# A helical minibinder against a lactococcin 972 family bacteriocin

The target was a bacteriocin of the lactococcin 972 family from Actinomycetes, possibly just one domain of the full protein.

Target sequence: MATTGRTRRARMGVTVAAAIVTAMTGTAAPALATTEPAGGGTWSYGVSLGVNYSDYYHPTKWHKSSVRSGGVTRHSGCAAPGTWSHATISAAISGNKAYWDDSC

Starting binder, 76 residues: SSSDDDQDVEILDIAVKRLKGMSKEEQAKIPHFIPKLRRIYDTVKSRKKKSKKAKRVVAEAEEALAEAEAVVAAAS

The two are predicted to dock like this:
């Protein structure tokens, strides 16, 4: 049970952040992505054309990103340093979320 | 995996329908999103087996993406 306790808890505090993405107007989506620094990398996320997305770049670490809509989570998979991870899911009416993780 | 396949097809179907409903001026305002759709399209198109819906969606996406890419290129 505790044999996997070697996983470091500090990575959870550094590796996971979420943003609530609210762009479910039912009309043409805004043309803008939100792009901001995150965990030593660059995080680009939003909802456009009915798609909830989370893209994450990190120059020095293996990393990933995720999206959650309608109770379903999709993951990008691991991305190598210097590349972008890409996660996408069909957007829900509300409660769309995007995540980054600076470890993978 | 089959649910991931269905999600990719659903994403593409929704996004392409909305893209086709946009004017060229509107398409020119989302140049960063078009490459994301191209990646999803490539994923679905590369599958060995495709449902009838997936085949239709791929064909529609190919047309709409090519048009939007040309619009974005002309506006840059």

The site on the target was a strand surface carrying Ser48, Val51, Tyr53, Asp55, Arg74, His86, Thr88, Ile89 and Ser90, bordered by loop residues Ala31 to Ala33, Leu49 and Gly50. The binder met it mainly through helices 1 and 3. All structures and outcomes here were computed, with each model judged at its interface, and none was measured. Each variant was compared with its parent, the best design up to that point.

## Helix 3 against the strands

Phe33Leu was likely a wash for binding. In helix 3 of the binder, Phe33 had lain against the target's Ser48, Leu49, Val51 and Tyr53. Leucine kept Ser48 and Leu49 but no longer reached Val51 or Tyr53, which suggested that the ring's full reach was dispensable. The parent was retained.

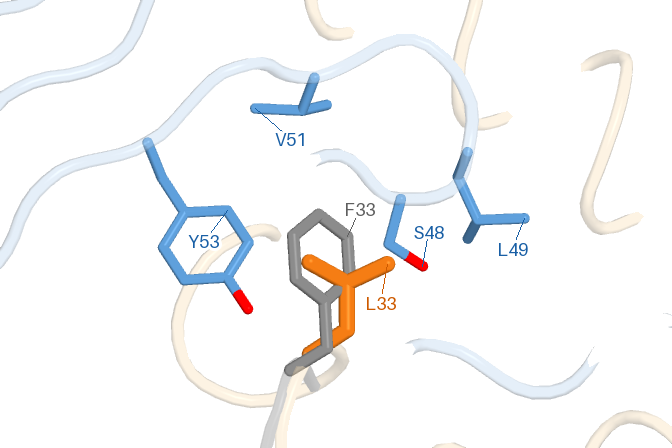
Phe33Leu beside target Ser48, Leu49, Val51 and Tyr53, with the old side chain gray, the new one orange and the target's residues blue. Throughout, dashed lines are the polar contacts of just the one model drawn; some don't hold up in repeat predictions, and the text doesn't count them.

With Phe33Tyr, the binder's predicted hold on the target loosened sharply. The variant could not be placed reliably, so there were no new contacts to inspect. Tyrosine adds only a hydroxyl, and I suspect this largely nonpolar spot lacked either room or a hydrogen-bonding partner for it.

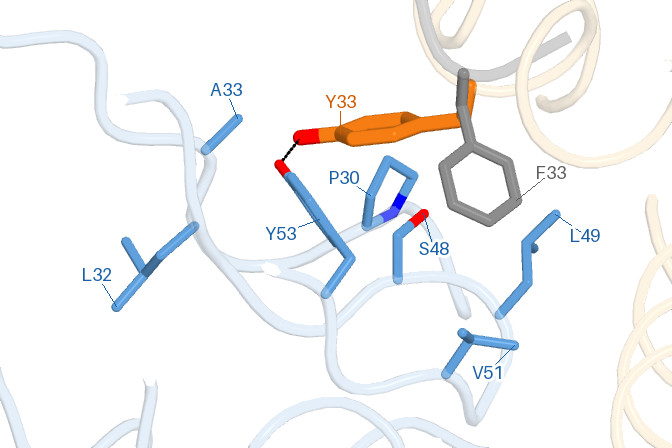
Phe33Tyr with target Ser48, Leu49, Val51 and Tyr53 among the surrounding residues.

## Helix 1, the Leu49 loop and the periphery

Under the Ala15Phe variant, the modelled interaction was strongly disfavoured. Ala15, in the binder's helix 1, had only grazed the target's Leu49 and Val51, and with phenylalanine no dependable binding arrangement emerged. A light contact can mean spare room or a very close approach, and this result pointed to the latter.

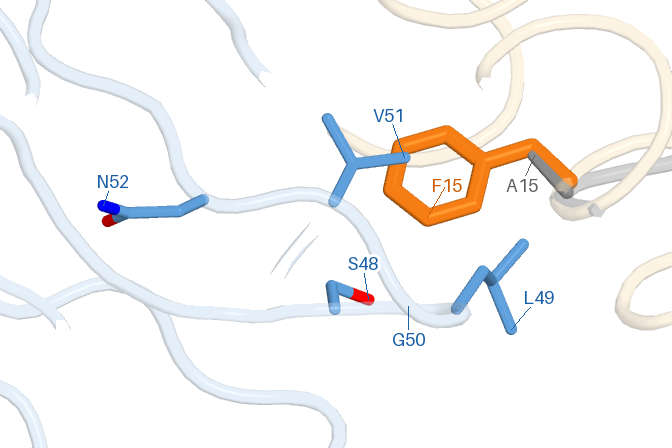
Ala15Phe laid onto the parent's pose, near target Leu49, Gly50 and Val51.

The predicted effect of Ala15Arg on binding was also very unfavourable, and the position of the binder was again uncertain. Arginine is more flexible than phenylalanine, but it would have brought both bulk and charge to the hydrophobic Leu49 and Val51 of the target.

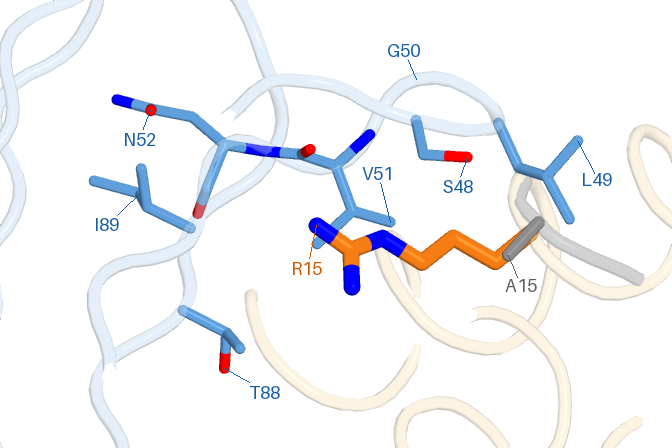
Ala15Arg superposed on the parent's pose, near target Leu49, Val51, Thr88 and Ile89.

Ser46Gly with Val71Ala likely made little difference to binding. These binder positions, in helices 3 and 4 respectively, had no persistent contact with the target before or after, which fitted the outcome. Neither mutation was kept.

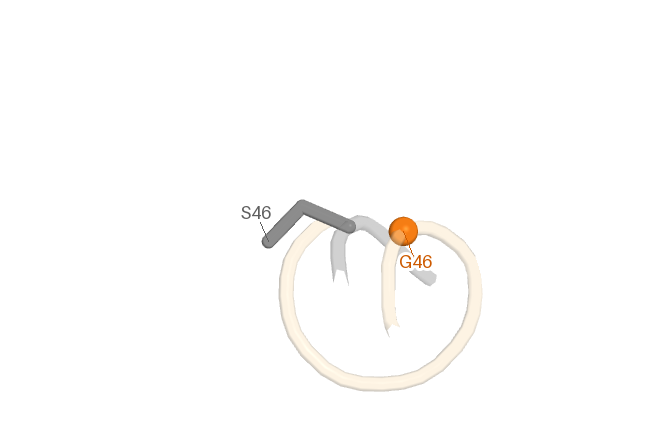
Ser46Gly, with no target residue close enough to be drawn.

With Ala15His and Met22Val together, the computed hold became much weaker. Met22, in the binder loop after helix 1, had rested against the target's Leu49, and the double variant gave no trustworthy complex. A shorter valine might have lost that contact, while histidine might have crowded position 15, but the two effects could not be separated.

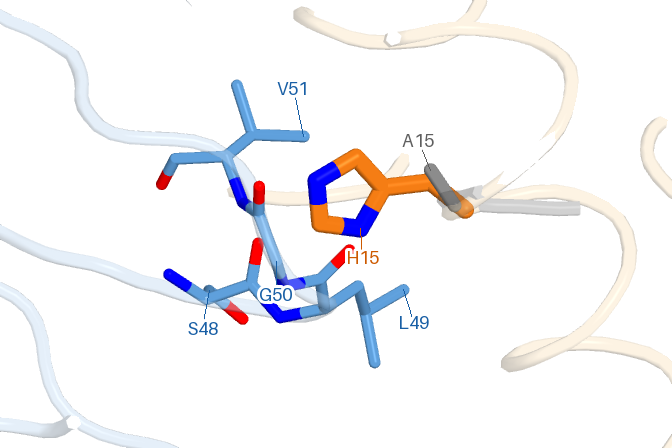
Ala15His placed on the parent's pose, beside target Ser48, Leu49, Gly50 and Val51.

Under the variant combining Asp8Ser and Arg18Leu, binding was predicted to be heavily disfavoured. In the binder's helix 1, Asp8 had formed a salt bridge with the target's Arg74, and Arg18 had leaned on Leu49. The variant had no well-defined placement. Serine cannot supply the charge for that bridge, a plausible cause, although the leucine may also have contributed.

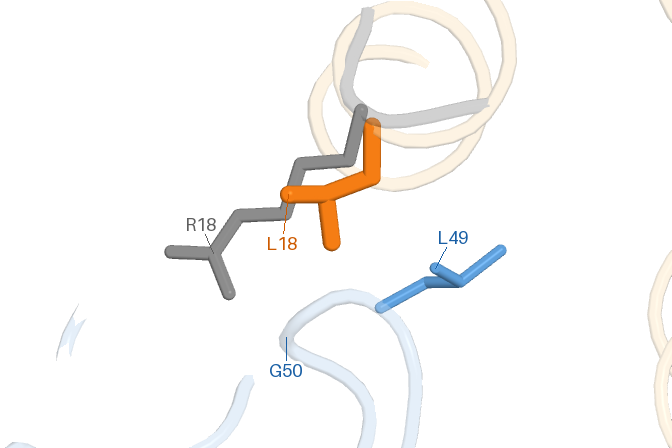
Arg18Leu overlaid on the parent's pose, next to target Leu49 and Gly50.

Arg18Tyr with Glu67Ala had a favourable effect on predicted binding. Tyr18 kept the contact with the target's Leu49 and extended it to Gly50, as might suit a flat ring lying against a loop. Position 67, in the binder's helix 4, stayed clear of the target with either side chain. The tyrosine was thus the more obvious explanation, but it was never tested alone. Both mutations went into the new parent.

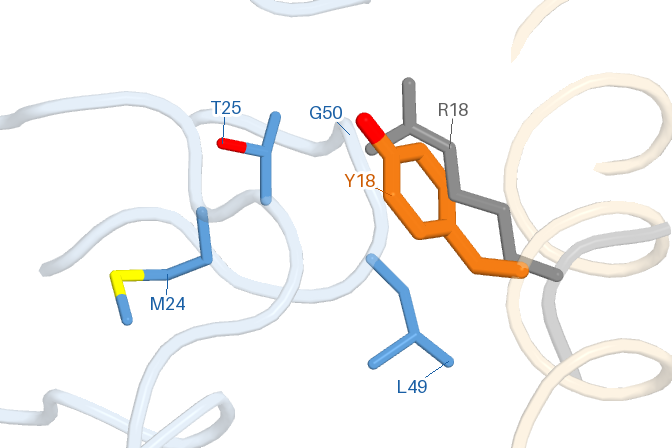
Arg18Tyr with target Leu49, Gly50, Met24 and Thr25.

## The hydrophobic contacts around Leu49

Leu19Lys with Ile40Val was likely a major setback. The binder's Leu19, in helix 1, had packed against the target's Leu49, whereas lysine made no lasting contact. In helix 3, shortening Ile40 to valine left only a faint touch on the target's Thr88. The binder also shifted, losing a backbone hydrogen bond between its Asp4 and the target's Arg74. Packing had thinned in both helices, so neither mutation could take the blame alone.

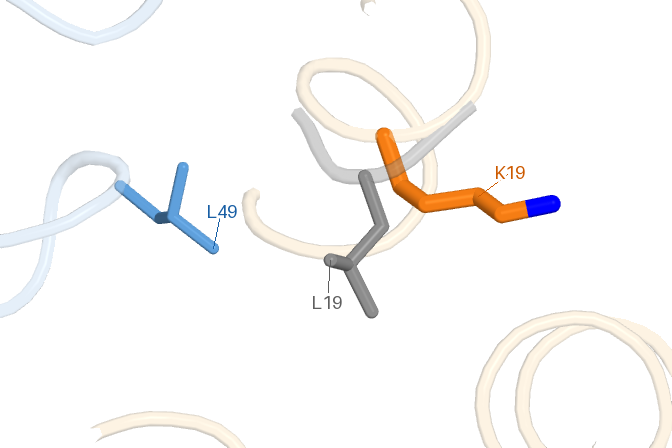
Leu19Lys beside target Leu49.

With Phe33Ile, the modelled hold on the target tightened. Isoleucine kept the contacts with the target's Ser48, Leu49 and Tyr53 while giving up Val51, and the binder's neighbouring His32 now settled against the target's Ala33. Leucine, tried in the earlier parent, had missed Tyr53 and brought no gain, so the branching of the side chain may have mattered as well as its hydrophobicity. This variant became the parent.

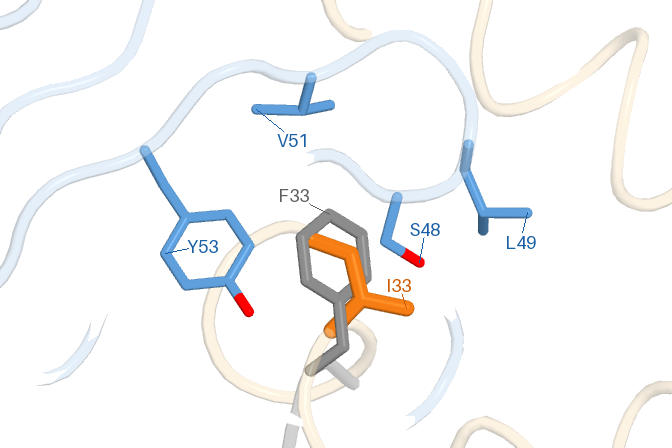
Phe33Ile among target Ser48, Leu49, Val51 and Tyr53.

Under the Leu19Phe variant, the computed interaction was disfavoured. The binder's leucine had sat firmly against the target's Leu49, but the ring only brushed it. Presumably the larger, rigid side chain could not adopt the same fit, despite being hydrophobic.

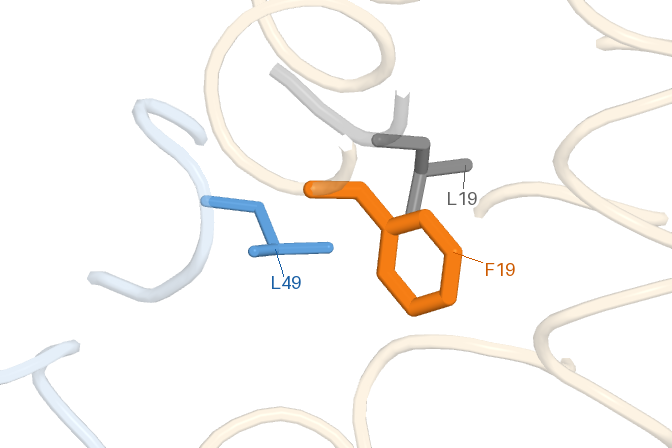
Leu19Phe next to target Leu49.

The expected effect of Ala15Trp on binding was severely unfavourable. Alanine had lightly touched the target's Leu49, and tryptophan made only glancing contact with Ser48 and Leu49. Meanwhile the binder moved, and its Leu19, Met22 and Ile33 all lost their packing against Leu49. The indole seemed to have wedged that hydrophobic cluster away from the target.

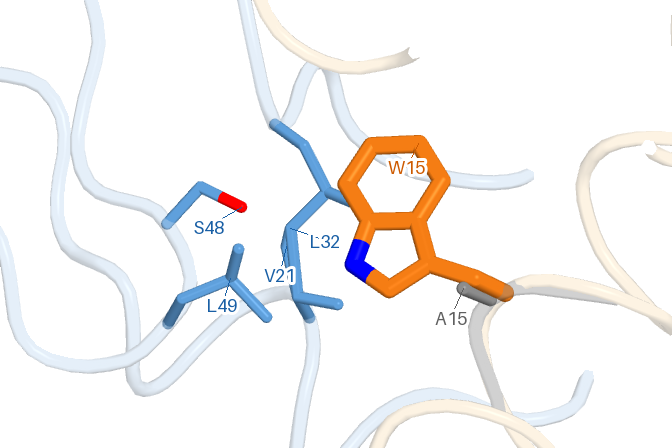
Ala15Trp, with the old binder laid onto the new pose, near target Val21, Leu32, Ser48 and Leu49.

## The polar flanks and the surface between them

Lys36Trp was likely a large step backward for binding. The binder's Lys36, in helix 3, had lain along the target's Tyr53 and formed a salt bridge with Asp55. The tryptophan variant found no convincing position on the target. Its bulky ring was probably hard to accommodate and a poor substitute as a partner for the carboxylate.

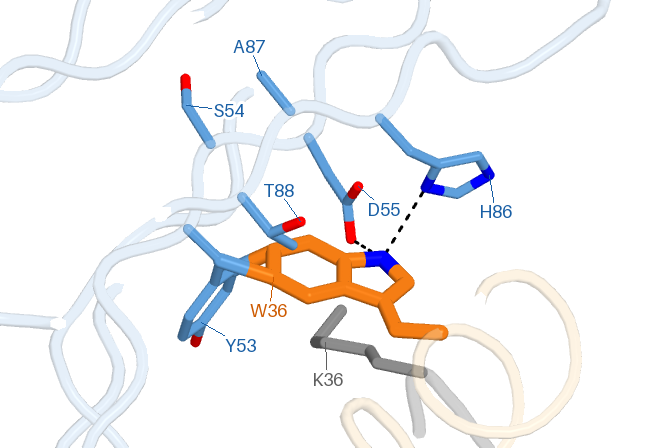
Lys36Trp near target Tyr53, Asp55, His86 and Thr88.

With Asp8Val, the predicted hold slackened greatly, and the complex could not be modelled with any assurance. Valine could not replace the salt bridge from the binder's Asp8 to the target's Arg74, and it is also a poor helix former. This single mutation supported the idea that losing Asp8 had hurt the earlier Asp8Ser and Arg18Leu pair.

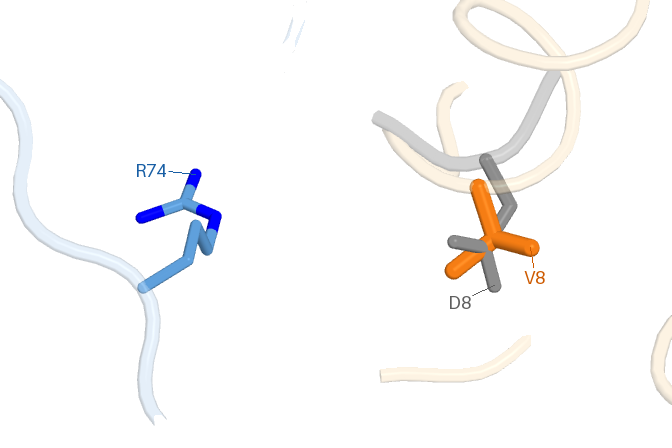
Asp8Val facing target Arg74.

Under the Lys36Asn variant, the modelled interaction was essentially unaffected. Asparagine replaced the salt bridge to the target's Asp55 with a hydrogen bond, and traded contact with Tyr53 for Thr88. In helix 1, the binder's Gln7 gained a hydrogen bond to the target's Arg74 and lost one to the backbone of Ser90, while the backbone hydrogen bond between binder Asp4 and Arg74 also went. A neutral polar partner for Asp55 apparently sufficed, but with no clear gain the parent kept its lysine.

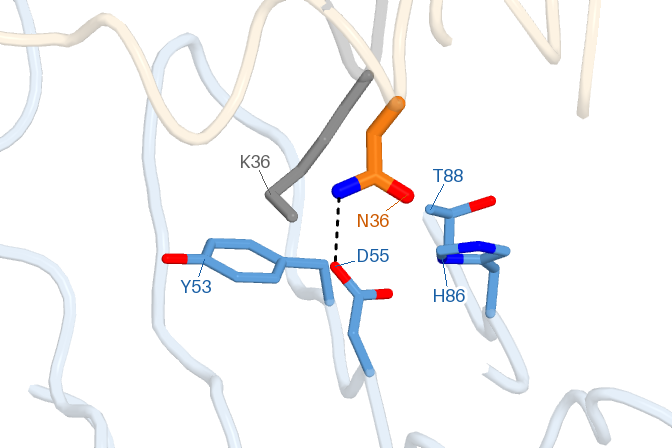
Lys36Asn with target Tyr53, Asp55, His86 and Thr88.

Ile40Asn had an unfavourable effect on computed binding. The binder's isoleucine had pressed against the target's Thr88, whereas asparagine made no sustained contact. Threonine offers a methyl group as well as a hydroxyl, and this result, like the weakened contact with valine earlier, suggested that nonpolar reach was what counted here.

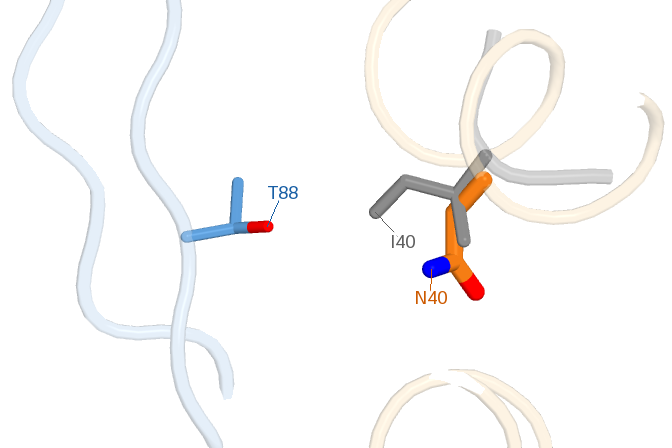
Ile40Asn beside target Thr88.

Ala15Val was likely a serious setback. Valine skimmed the target's Leu49 and Val51, where the parent's alanine had skimmed only Leu49. Further along helix 1, however, the binder's Ile11 lost its packing against Val51, and Gln7 lost its hydrogen bond to the backbone of the target's Ser90. Even this modest enlargement appeared to disturb the seating of the helix, consistent with every larger residue tried here.

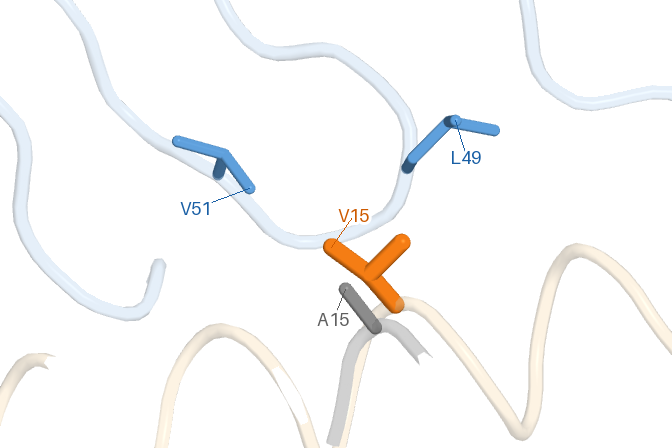
Ala15Val against target Leu49 and Val51.

With Asp4Tyr, the binder's expected hold on the target weakened. Asp4, near the start of helix 1, had engaged the target's Arg74 through both a salt bridge and a backbone hydrogen bond, whereas tyrosine made only marginal contact. An aromatic ring can stack on arginine, but here it apparently could not make up for the lost charge pairing.

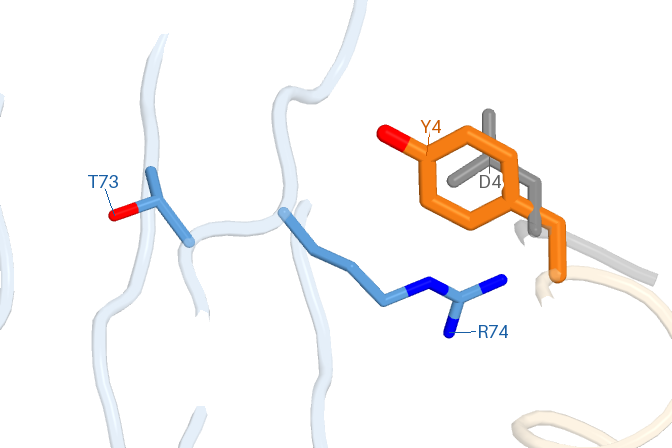
Asp4Tyr near target Thr73 and Arg74.

## The whole interface

The best design overall carried Arg18Tyr, Phe33Ile and Glu67Ala. Its predicted binding was far better than that of the starting design, and its interface was modelled with confidence.

Final binder: SSSDDDQDVEILDIAVKYLKGMSKEEQAKIPHIIPKLRRIYDTVKSRKKKSKKAKRVVAEAEEALAAAEAVVAAAS

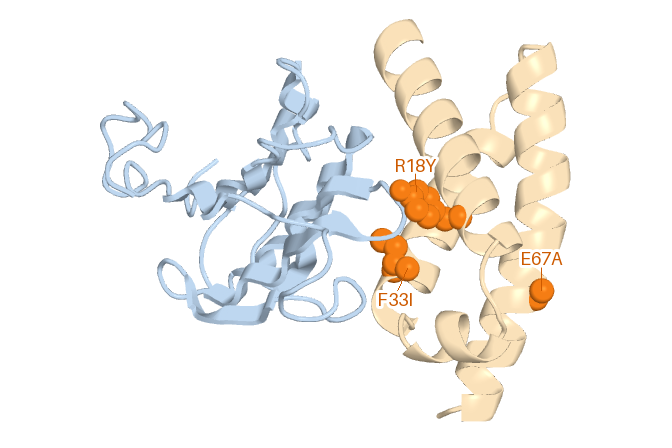
The whole final complex, with the target pale blue, the binder pale orange and the side chains that differ from the start shown as orange spheres.

Taken together, the predictions favoured a close-fitting hydrophobic cluster around the target's Leu49, formed by the binder's Tyr18, Leu19, Met22, Ile30 and Ile33. Isoleucine served best among the residues tried at position 33, where tyrosine was badly tolerated, and leucine outdid phenylalanine at position 19. Tyrosine suited position 18, although its gain came together with Glu67Ala. Position 15 needed to stay small, since every replacement for alanine fared far worse.

On the strands, the models favoured acidic side chains at binder positions 4 and 8 facing the target's Arg74, and a nonpolar residue with isoleucine's reach at position 40 against Thr88. Position 36 called for a polar partner for the target's Asp55, with lysine and asparagine serving about equally. The binder's Gln7, Ile11, His32 and Arg39 also contacted the target but were never varied. The changes to avoid, on these predictions, were added bulk at positions 15, 19 and 36, loss of the acids facing Arg74, and polar side chains in place of the hydrophobic ones at 19 and 40.